An arginine on the last strand of this universal stress protein from Comamonadaceae offers a binder three things at once: a backbone to pair with, a long side chain to lie against, and a positive charge.

Target sequence: MYQRIIVPVDGSQTSNQALATALGLARESGGRVRLVHVVEEMAYLTGYDQFGGYAGDLQKIMRETGAGILASGVATAREAGVEAEEVLYDNLGERLPEVVADEARRWNADLIVVGTHGRRGVGRILMGSGAEQIVRMAPVPVLVIRSPRADAGEAAKT

Starting minibinder, 80 residues: QEIESNYDLLMIPPGEPGAEAYQDKDGNIVLEIEDKKGKIKTFTFEFDEYSENPYKELLKILEEMQKKIEEFIEEEEAAQ

Folding the sequences together gives this model.
Amino acid sequence: MYQRIIVPVDGSQTSNQALATALGLARESGGRVRLVHVVEEMAYLTGYDQFGGYAGDLQKIMRETGAGILASGVATAREAGVEAEEVLYDNLGERLPEVVADEARRWNADLIVVGTHGRRGVGRILMGSGAEQIVRMAPVPVLVIRSPRADAGEAAKT
Amino acid sequence: QEIESNYDLLMIPPGEPGAEAYQDKDGNIVLEIEDKKGKIKTFTFEFDEYSENPYKELLKILEEMQKKIEEFIEEEEAAQ
Repeated sequence: MYQRIIVPVDGSQTSNQALATALGLARESGGRVRLVHVVEEMAYLTGYDQFGGYAGDLQKIMRETGAGILASGVATAREAGVEAEEVLYDNLGERLPEVVADEARRWNADLIVVGTHGRRGVGRILMGSGAEQIVRMAPVPVLVIRSPRADAGEAAKT
Repeated sequence: QEIESNYDLLMIPPGEPGAEAYQDKDGNIVLEIEDKKGKIKTFTFEFDEYSENPYKELLKILEEMQKKIEEFIEEEEAAQ
């Protein structure tokens, strides 16, 4: 069980913690991961050129940034001894929750692991808007990893 | 260094009665399953994220939760 794990990644500390958990699970299950990155919609707002340059310099930069995020994630998976695949979504109108749900169906995922800065809940889980949408649309179980609050004065002692 | 982490939600396959899990303040994982009448069954799984192999424990707990959900669905169908 939990042999094919999708991990949305965006380069944040939160998504890196989700990836670490997914890799730990995949090592124990003998499974693999698929890393998913979606270029944010803001990347397209300033790249439009009415003379036909729809793939502007900003879009190229954001695409390259996304590729770097994915490459870093694959390197982390390799270090953990876990087989990893990557996919970059860089088209206008592609939203992360929909992309993740479609990837789960097409790739036959059995788990999605996603990070959130989510606020505290009352008796139930309270999630950020992105993670909540992934949970609502997912065709498979979703494990949500909430990062603890990092206060400047709370340096952990060992 | 021990760092607190939280596992907030495990979503159940779509179309099933409401089920979700979360990590409580003691670090245990709590599964709540809501039946058609709104009654909640609760299961608690001991989990030590600082153990020798917490991912093996987490994987085992995830599999047990899925089993509890499947058993609950079968019981709901048989009661109709």

That arginine is target Arg146. The binder's first strand pairs with the target strand leading up to it, while a binder helix covers target Tyr2 and the helical face from Thr21 to Ser29. Each round makes substitutions in the parent sequence, the best binder so far. All structures and effects on binding are computed, not measured, and reflect how a structure prediction model judges the interface.

## Round 1: Loop, strand and helix

Asn6Asp, Glu34Tyr, Tyr55His and Leu62Thr come together. Binder Asn6 pairs with the backbone of target Arg146, Tyr55 lies on target Thr21 and Gly24, and Leu62 meets target Tyr2 and Leu25. Glu34 has no lasting contact.

The variant is predicted to bind far worse. It cannot be placed reliably, so its contacts are unknown, but smaller, more polar residues at 55 and 62 plausibly weaken the helix's hydrophobic face.

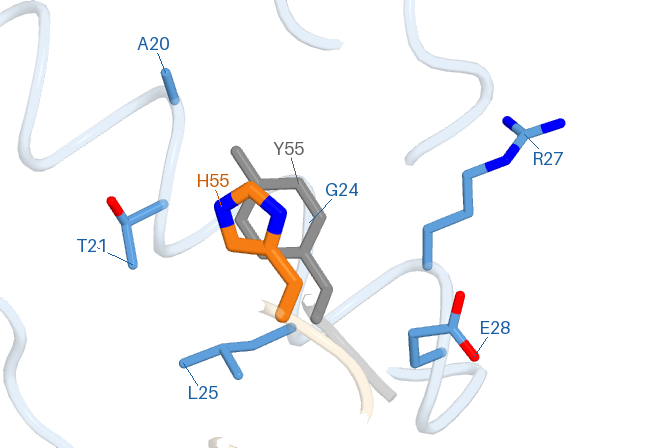
Tyr55His near target Thr21, Gly24 and Glu28, with the old side chain gray, the new one orange and target residues blue. Only one of the repeated predictions is pictured each time, with dashes for its possible hydrogen bonds; some don't hold up in repeat predictions, and the text doesn't count them.

## Round 2: Positions 6, 11, 32 and 62

The substitutions are Asn6Tyr, Met11Arg, Glu32Gln and Leu62Ile. Binder Met11 touches target Val135 and Pro141 and pairs with Val142. Asn6 and Leu62 sit as before, and Glu32 has no steady partner.

The set is computed to be unfavorable. Tyr6 leans on target Arg146 without the backbone bond, Ile62 keeps only target Tyr2, and Arg11 merely grazes target Val140 and Pro141. A charge probably suits this nonpolar patch poorly, though its effect is not isolated.

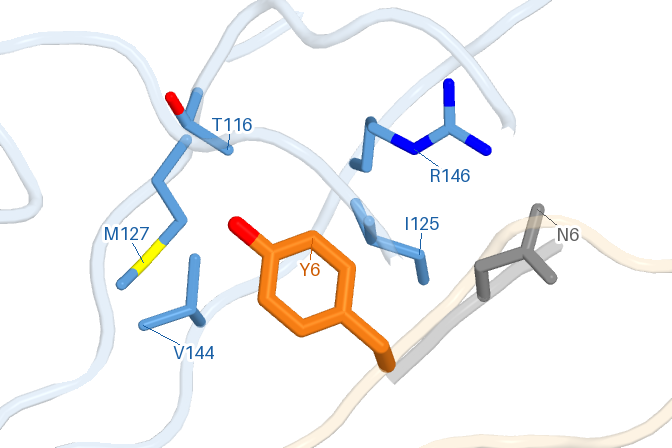
Asn6Tyr beside target Val144 and Arg146.

## Round 3: Around the first strand

Glu4Met, Asn6Asp, Pro14Leu and Glu32Asp follow. Of the old residues, only Asn6 and Pro14 engage the target, at Arg146 and Pro139 respectively.

Predicted binding is about the same. The binder shifts, bringing Asp6 to target Pro148 and Leu14 to target Pro141. The backbone bond at position 6 appears dispensable in this arrangement.

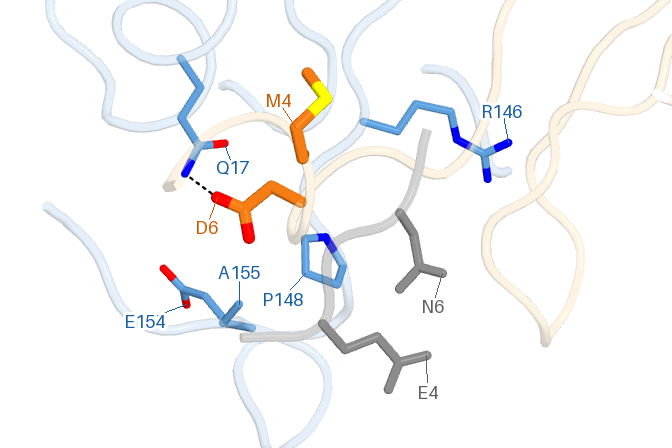
Asn6Asp and Glu4Met near target Gln17, Arg146 and Pro148, with the old binder overlaid on the new pose.

## Round 4: Three glutamates and a leucine

This round combines Glu4Val, Glu20Asp, Leu58His and Glu63Gln. Binder Glu4 is free, Glu20 brushes target Arg124 and Ile125, Leu58 rests on target Leu25, and Glu63 on target Met1.

The design is predicted to bind worse. Asp20 now meets target Gly123, Gln63 meets target Tyr2, and binder Tyr7 loses target Ile145. His58 still touches target Leu25, but a polar ring may be a poorer partner for it.

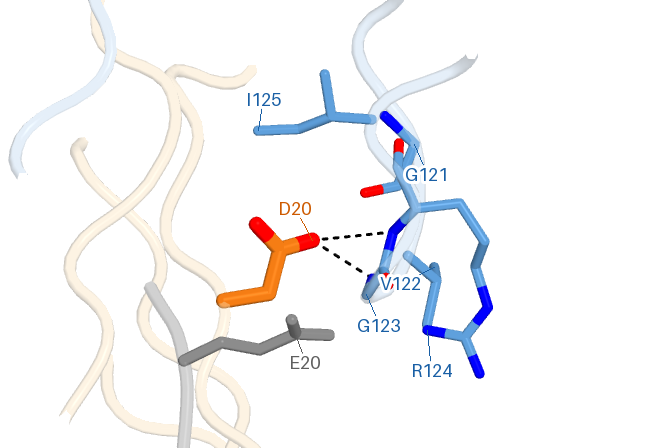
Glu20Asp beside target Gly123, Arg124 and Ile125.

## Round 5: Position 10

Leu10Tyr changes a strand residue that lies against target Pro141.

Computed binding hardly moves. Tyr10 instead contacts target Met127 and Val144 and forms a backbone hydrogen bond with the latter, apparently an even trade.

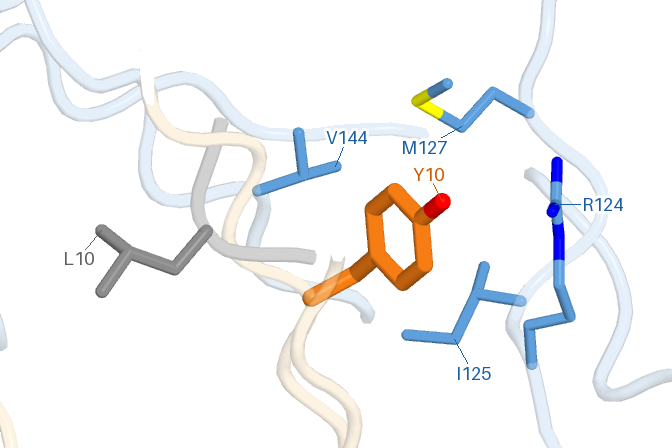
Leu10Tyr near target Met127 and Val144, with the old binder overlaid on the new pose.

## Round 6: Position 11

Met11Phe replaces the residue that touches target Val135 and Pro141 and pairs with Val142.

The variant is predicted to bind far better and becomes the parent sequence. Phe11 sits against target Pro141 and Leu143. Binder Asp8 gains a contact with target Arg120 and a backbone bond to Arg146, while binder Leu10 pairs with target Val144.

Those backbone partners previously belonged to residues earlier in the binder, so the strands seem to have slipped into a new register. A rigid aromatic ring probably fits this hydrophobic patch better than flexible methionine and anchors that alignment.

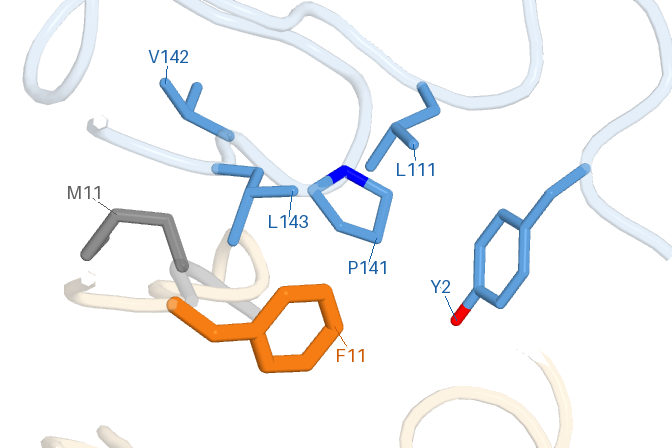
Met11Phe among target Tyr2, Pro141 and Leu143, with the old binder overlaid on the new pose.

## Round 7: Position 46

Glu46Pro alters a loop residue with no steady target contact.

The substitution is computed to be neutral. Proline makes no contact either, so any stiffening of this loop seems irrelevant to the interface.

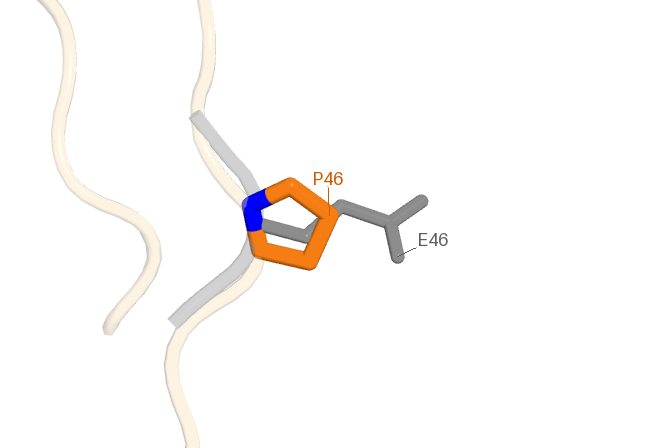
Glu46Pro, with no target residue near enough to draw.

## Round 8: Positions 4, 10, 20 and 63

Glu4Asn, Leu10Tyr, Glu20Tyr and Glu63Lys enter together. Binder Glu4 grazes target Pro148, Leu10 pairs with target Val144, Glu20 forms a salt bridge with target Arg124, and Glu63 lies on target Met1 and Tyr2.

The combination is computed to be favorable, and all four pass into the parent sequence. Tyr10 keeps the backbone bond and adds contacts with target Ile125 and Arg146. Tyr20 lies against target Arg124 and Ile125 and hydrogen-bonds to the latter's backbone. Lys63 keeps the same partners, Asn4 has none, and binder Leu9 gains target Ile145.

The tyrosines are plausible contributors, since their rings can cover both isoleucine and the long arm of arginine. No substitution can take sole credit, however, and Leu10Tyr alone is neutral in the starting design.

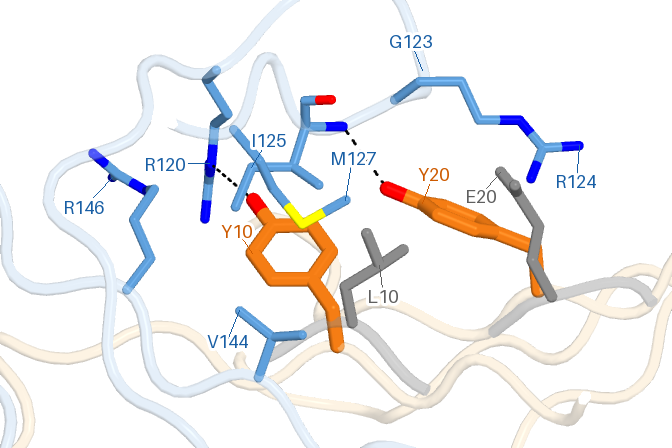
Leu10Tyr and Glu20Tyr beside target Arg124, Ile125, Val144 and Arg146.

## Round 9: Three tyrosines and a lysine

Tyr10Leu, Tyr20Met, Tyr55Phe and Lys63Glu replace both rings on target Ile125, the ring on target Thr21 and Gly24, and the lysine on target Met1 and Tyr2.

This variant is predicted to bind worse. Phe55 and Glu63 preserve their contacts, whereas Leu10 holds only target Val144 and Met20 disengages. The likeliest cost is the uncovering of the target loop around Ile125.

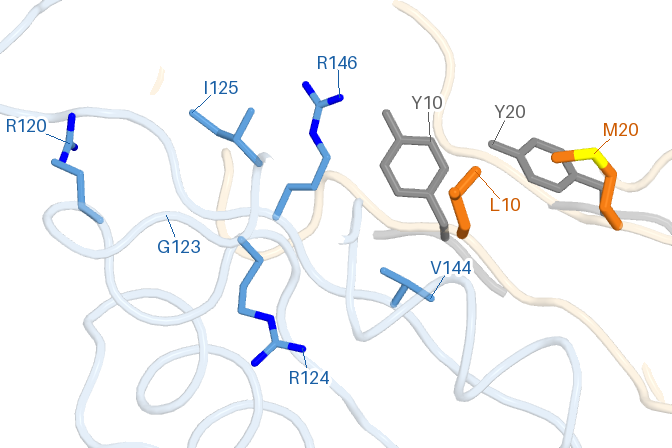
Tyr10Leu and Tyr20Met near target Arg124, Ile125 and Val144.

## Round 10: Position 14

Pro14Phe changes a loop residue nestled against target Pro139, Val140 and Pro141.

It is computed to be unfavorable. Phe14 finds no steady partner, the binder shifts, and Asp8 loses its backbone bond to target Arg146. Compact proline probably fits where a bulky ring cannot, although leucine is tolerated in the mixed variant of round 3.

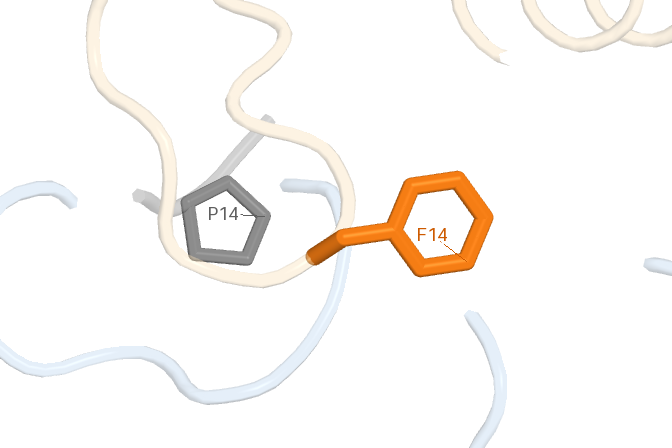
Pro14Phe, with the old binder overlaid on the new pose and no target residue near enough to draw.

## Round 11: Positions 11, 20, 59 and 63

Next come Phe11Met, Tyr20Glu, Leu59Gln and Lys63Leu. In this parent sequence Phe11 touches target Tyr2 and Pro141, and Leu59 touches target Tyr2, Glu28 and Ser29. Tyr20 and Lys63 sit as in round 8.

The result is predicted to bind far worse. Met11 retains only target Pro141, Glu20 and Gln59 scarcely reach the target, and Leu63 keeps its predecessor's contacts. Loosening three separate places at once may explain the size of the drop.

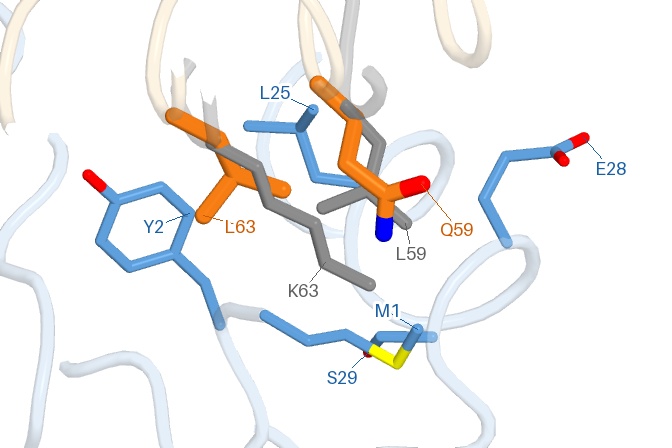
Leu59Gln and Lys63Leu facing target Met1, Tyr2, Glu28 and Ser29.

## Round 12: Position 4

Asn4Asp puts a charge on a loop residue that has no regular partner.

Predicted binding is essentially unchanged. Asp4 only skims target Gln17, and is probably too peripheral to matter.

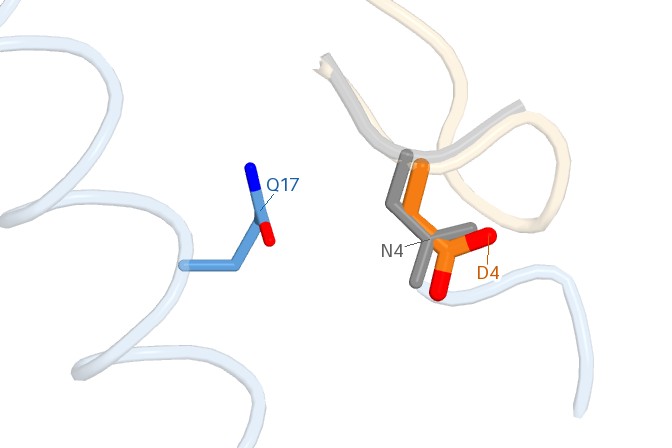
Asn4Asp near target Gln17.

## Round 13: Position 13

Pro13Ser replaces a proline resting on target Pro141.

The computed effect is negligible. Ser13 makes only glancing contact there, which suggests that this proline contributes little.

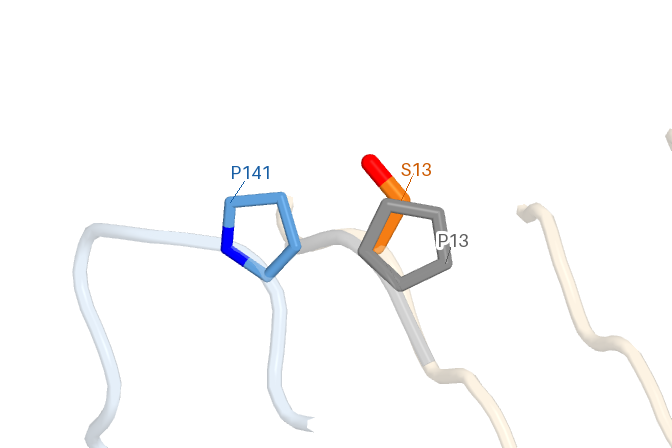
Pro13Ser beside target Pro141.

## Round 14: Position 53

Asn53Asp alters the loop residue that hydrogen-bonds to target Glu28.

With this substitution the design is predicted to bind worse. Asp53 places a negative charge close to that glutamate. The shape is nearly unchanged, so the likely cause is the exchange of a hydrogen-bond donor for a repelling carboxylate.

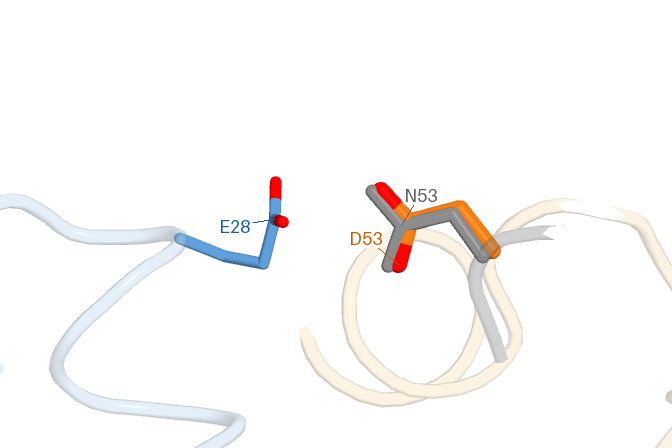
Asn53Asp beside target Glu28.

## Round 15: Position 11 again

Phe11Pro replaces the ring that contacts target Tyr2 and Pro141.

The change is computed to be strongly unfavorable. Pro11 hardly reaches target Pro141, and the starting register returns, with binder Asn6 paired to target Arg146 and binder Asp8 to target Val144. This supports the idea of Phe11 as an anchor. Proline also lacks a backbone amide hydrogen and generally suits strands poorly.

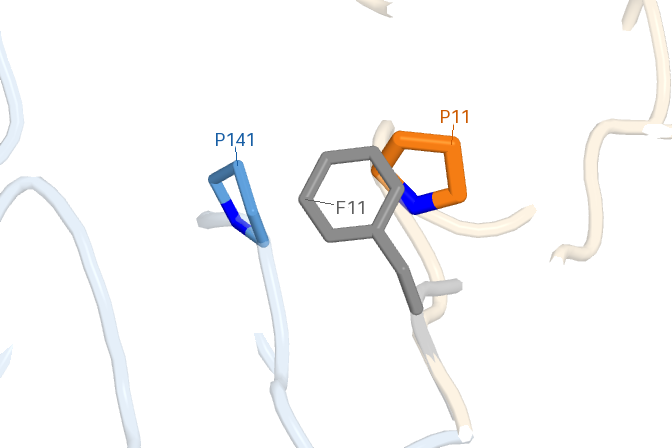
Phe11Pro near target Pro141, with the old binder overlaid on the new pose.

## Round 16: Positions 9, 20, 57 and 65

Leu9Ile, Tyr20Pro, Glu57Thr and Met65Leu are combined. Binder Leu9 touches target Ile145 and Tyr20 holds target Arg124 and Ile125, while the other two lack steady contacts.

The variant is predicted to bind worse. Ile9 moves to target Leu143 and Pro20 leaves the target, despite small gains along the binder helix. As in rounds 9 and 11, losing Tyr20 is a likely but unisolated cause.

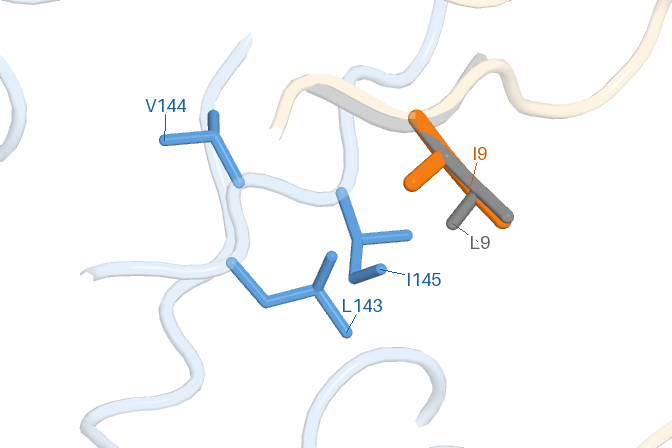
Leu9Ile beside target Leu143, Val144 and Ile145.

## Round 17: Across three strands

The substitutions are Leu9Tyr, Phe11Pro, Tyr22Arg and Glu32Arg. Binder Leu9 rests on target Ile145 and Phe11 on target Tyr2 and Pro141, while Tyr22 and Glu32 brush target Gly123 and Arg124 respectively.

Together they are computed to be unfavorable. Neither new arginine engages, and Pro11 again accompanies the starting register. Tyr9 covers target Pro141 and Leu143 and hydrogen-bonds to target Tyr2. It may partly replace the missing ring, which would explain a smaller loss than with Phe11Pro alone.

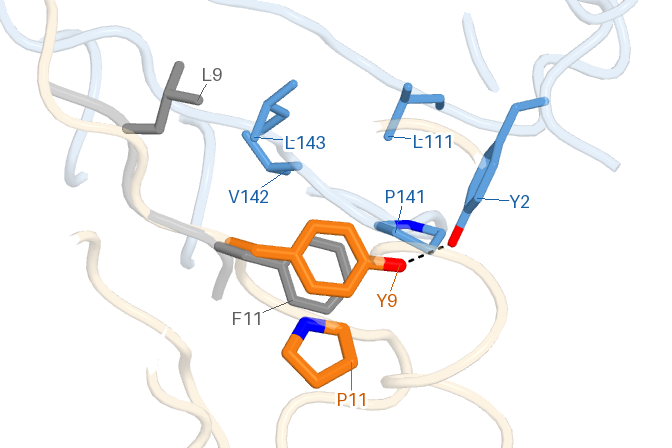
Leu9Tyr and Phe11Pro near target Tyr2, Pro141 and Leu143, with the old binder overlaid on the new pose.

## Round 18: Position 46 again

Glu46Pro is tried in the current parent sequence, where the glutamate still lies off the interface.

Predicted binding again stays level. Pro46 touches nothing on the target, and a new contact between binder Leu59 and target Leu25 brings no evident benefit.

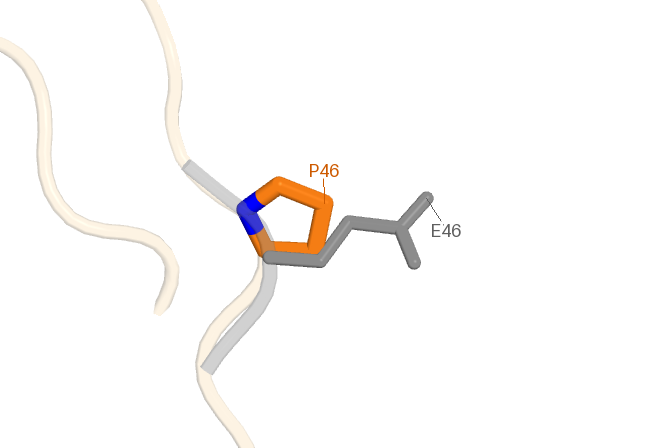
Glu46Pro, with no target residue within drawing range.

## Round 19: Positions 8, 10, 14 and 59

This round makes Asp8Ile, Tyr10Asp, Pro14Met and Leu59Ile. Binder Asp8 forms salt bridges with target Arg120 and Arg146, and Tyr10 covers target Ile125 and Arg146. Pro14 sits on target Pro139 to Pro141, and Leu59 on target Tyr2, Glu28 and Ser29.

The design is predicted to bind far worse. Ile8 keeps the backbone bond but forfeits both salt bridges, and Asp10 bridges to target Arg146 but abandons Ile125. Met14 loses target Pro141, Ile59 loses target Tyr2 and Ser29, and binder Tyr20 loses its hydrogen bond. The new charge pair probably cannot offset such widespread losses.

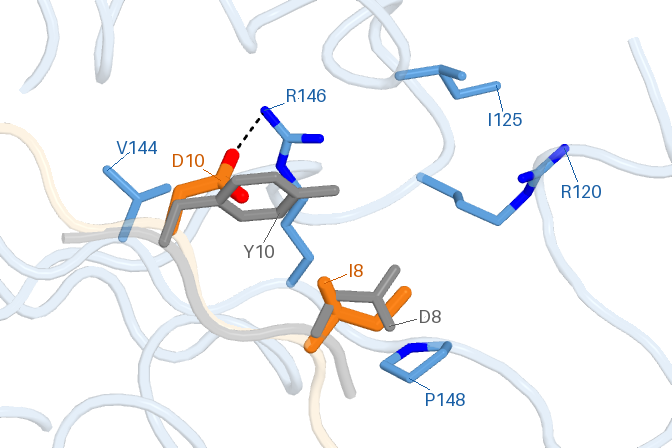
Tyr10Asp and Asp8Ile near target Arg120, Ile125 and Arg146.

## The resulting design

The best design is the parent sequence from round 8, carrying Glu4Asn, Leu10Tyr, Met11Phe, Glu20Tyr and Glu63Lys. It is predicted to bind far better than the start, with a confidently modelled interface.

Final sequence: QEINSNYDLYFIPPGEPGAYAYQDKDGNIVLEIEDKKGKIKTFTFEFDEYSENPYKELLKILKEMQKKIEEFIEEEEAAQ

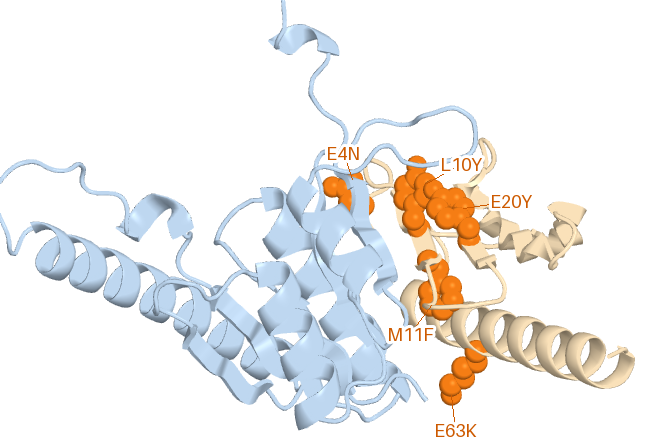
The final complex, with the target pale blue, the binder pale orange and the substituted side chains as orange spheres.

## What the target wants

The predictions favor a binder strand whose positions 8, 10 and 12 pair with the backbone of target Arg146, Val144 and Val142. The clearest side-chain preference is phenylalanine at 11, against target Tyr2 and Pro141. Single substitutions also support compact proline at 14 and a neutral hydrogen-bond donor at 53, facing target Glu28.

Combined substitutions suggest, less firmly, an acid at 8 for target Arg120 and Arg146, and tyrosines at 10 and 20 around target Ile125. On the binder helix they point to an aromatic ring at 55 and leucines at 58, 59 and 62. Binder positions 4, 13 and 46 appear tolerant.

The predictions disfavor proline at 11, a bulky ring at 14 and a negative charge at 53, and probably also arginine at 11 or polar residues on the helix's hydrophobic face.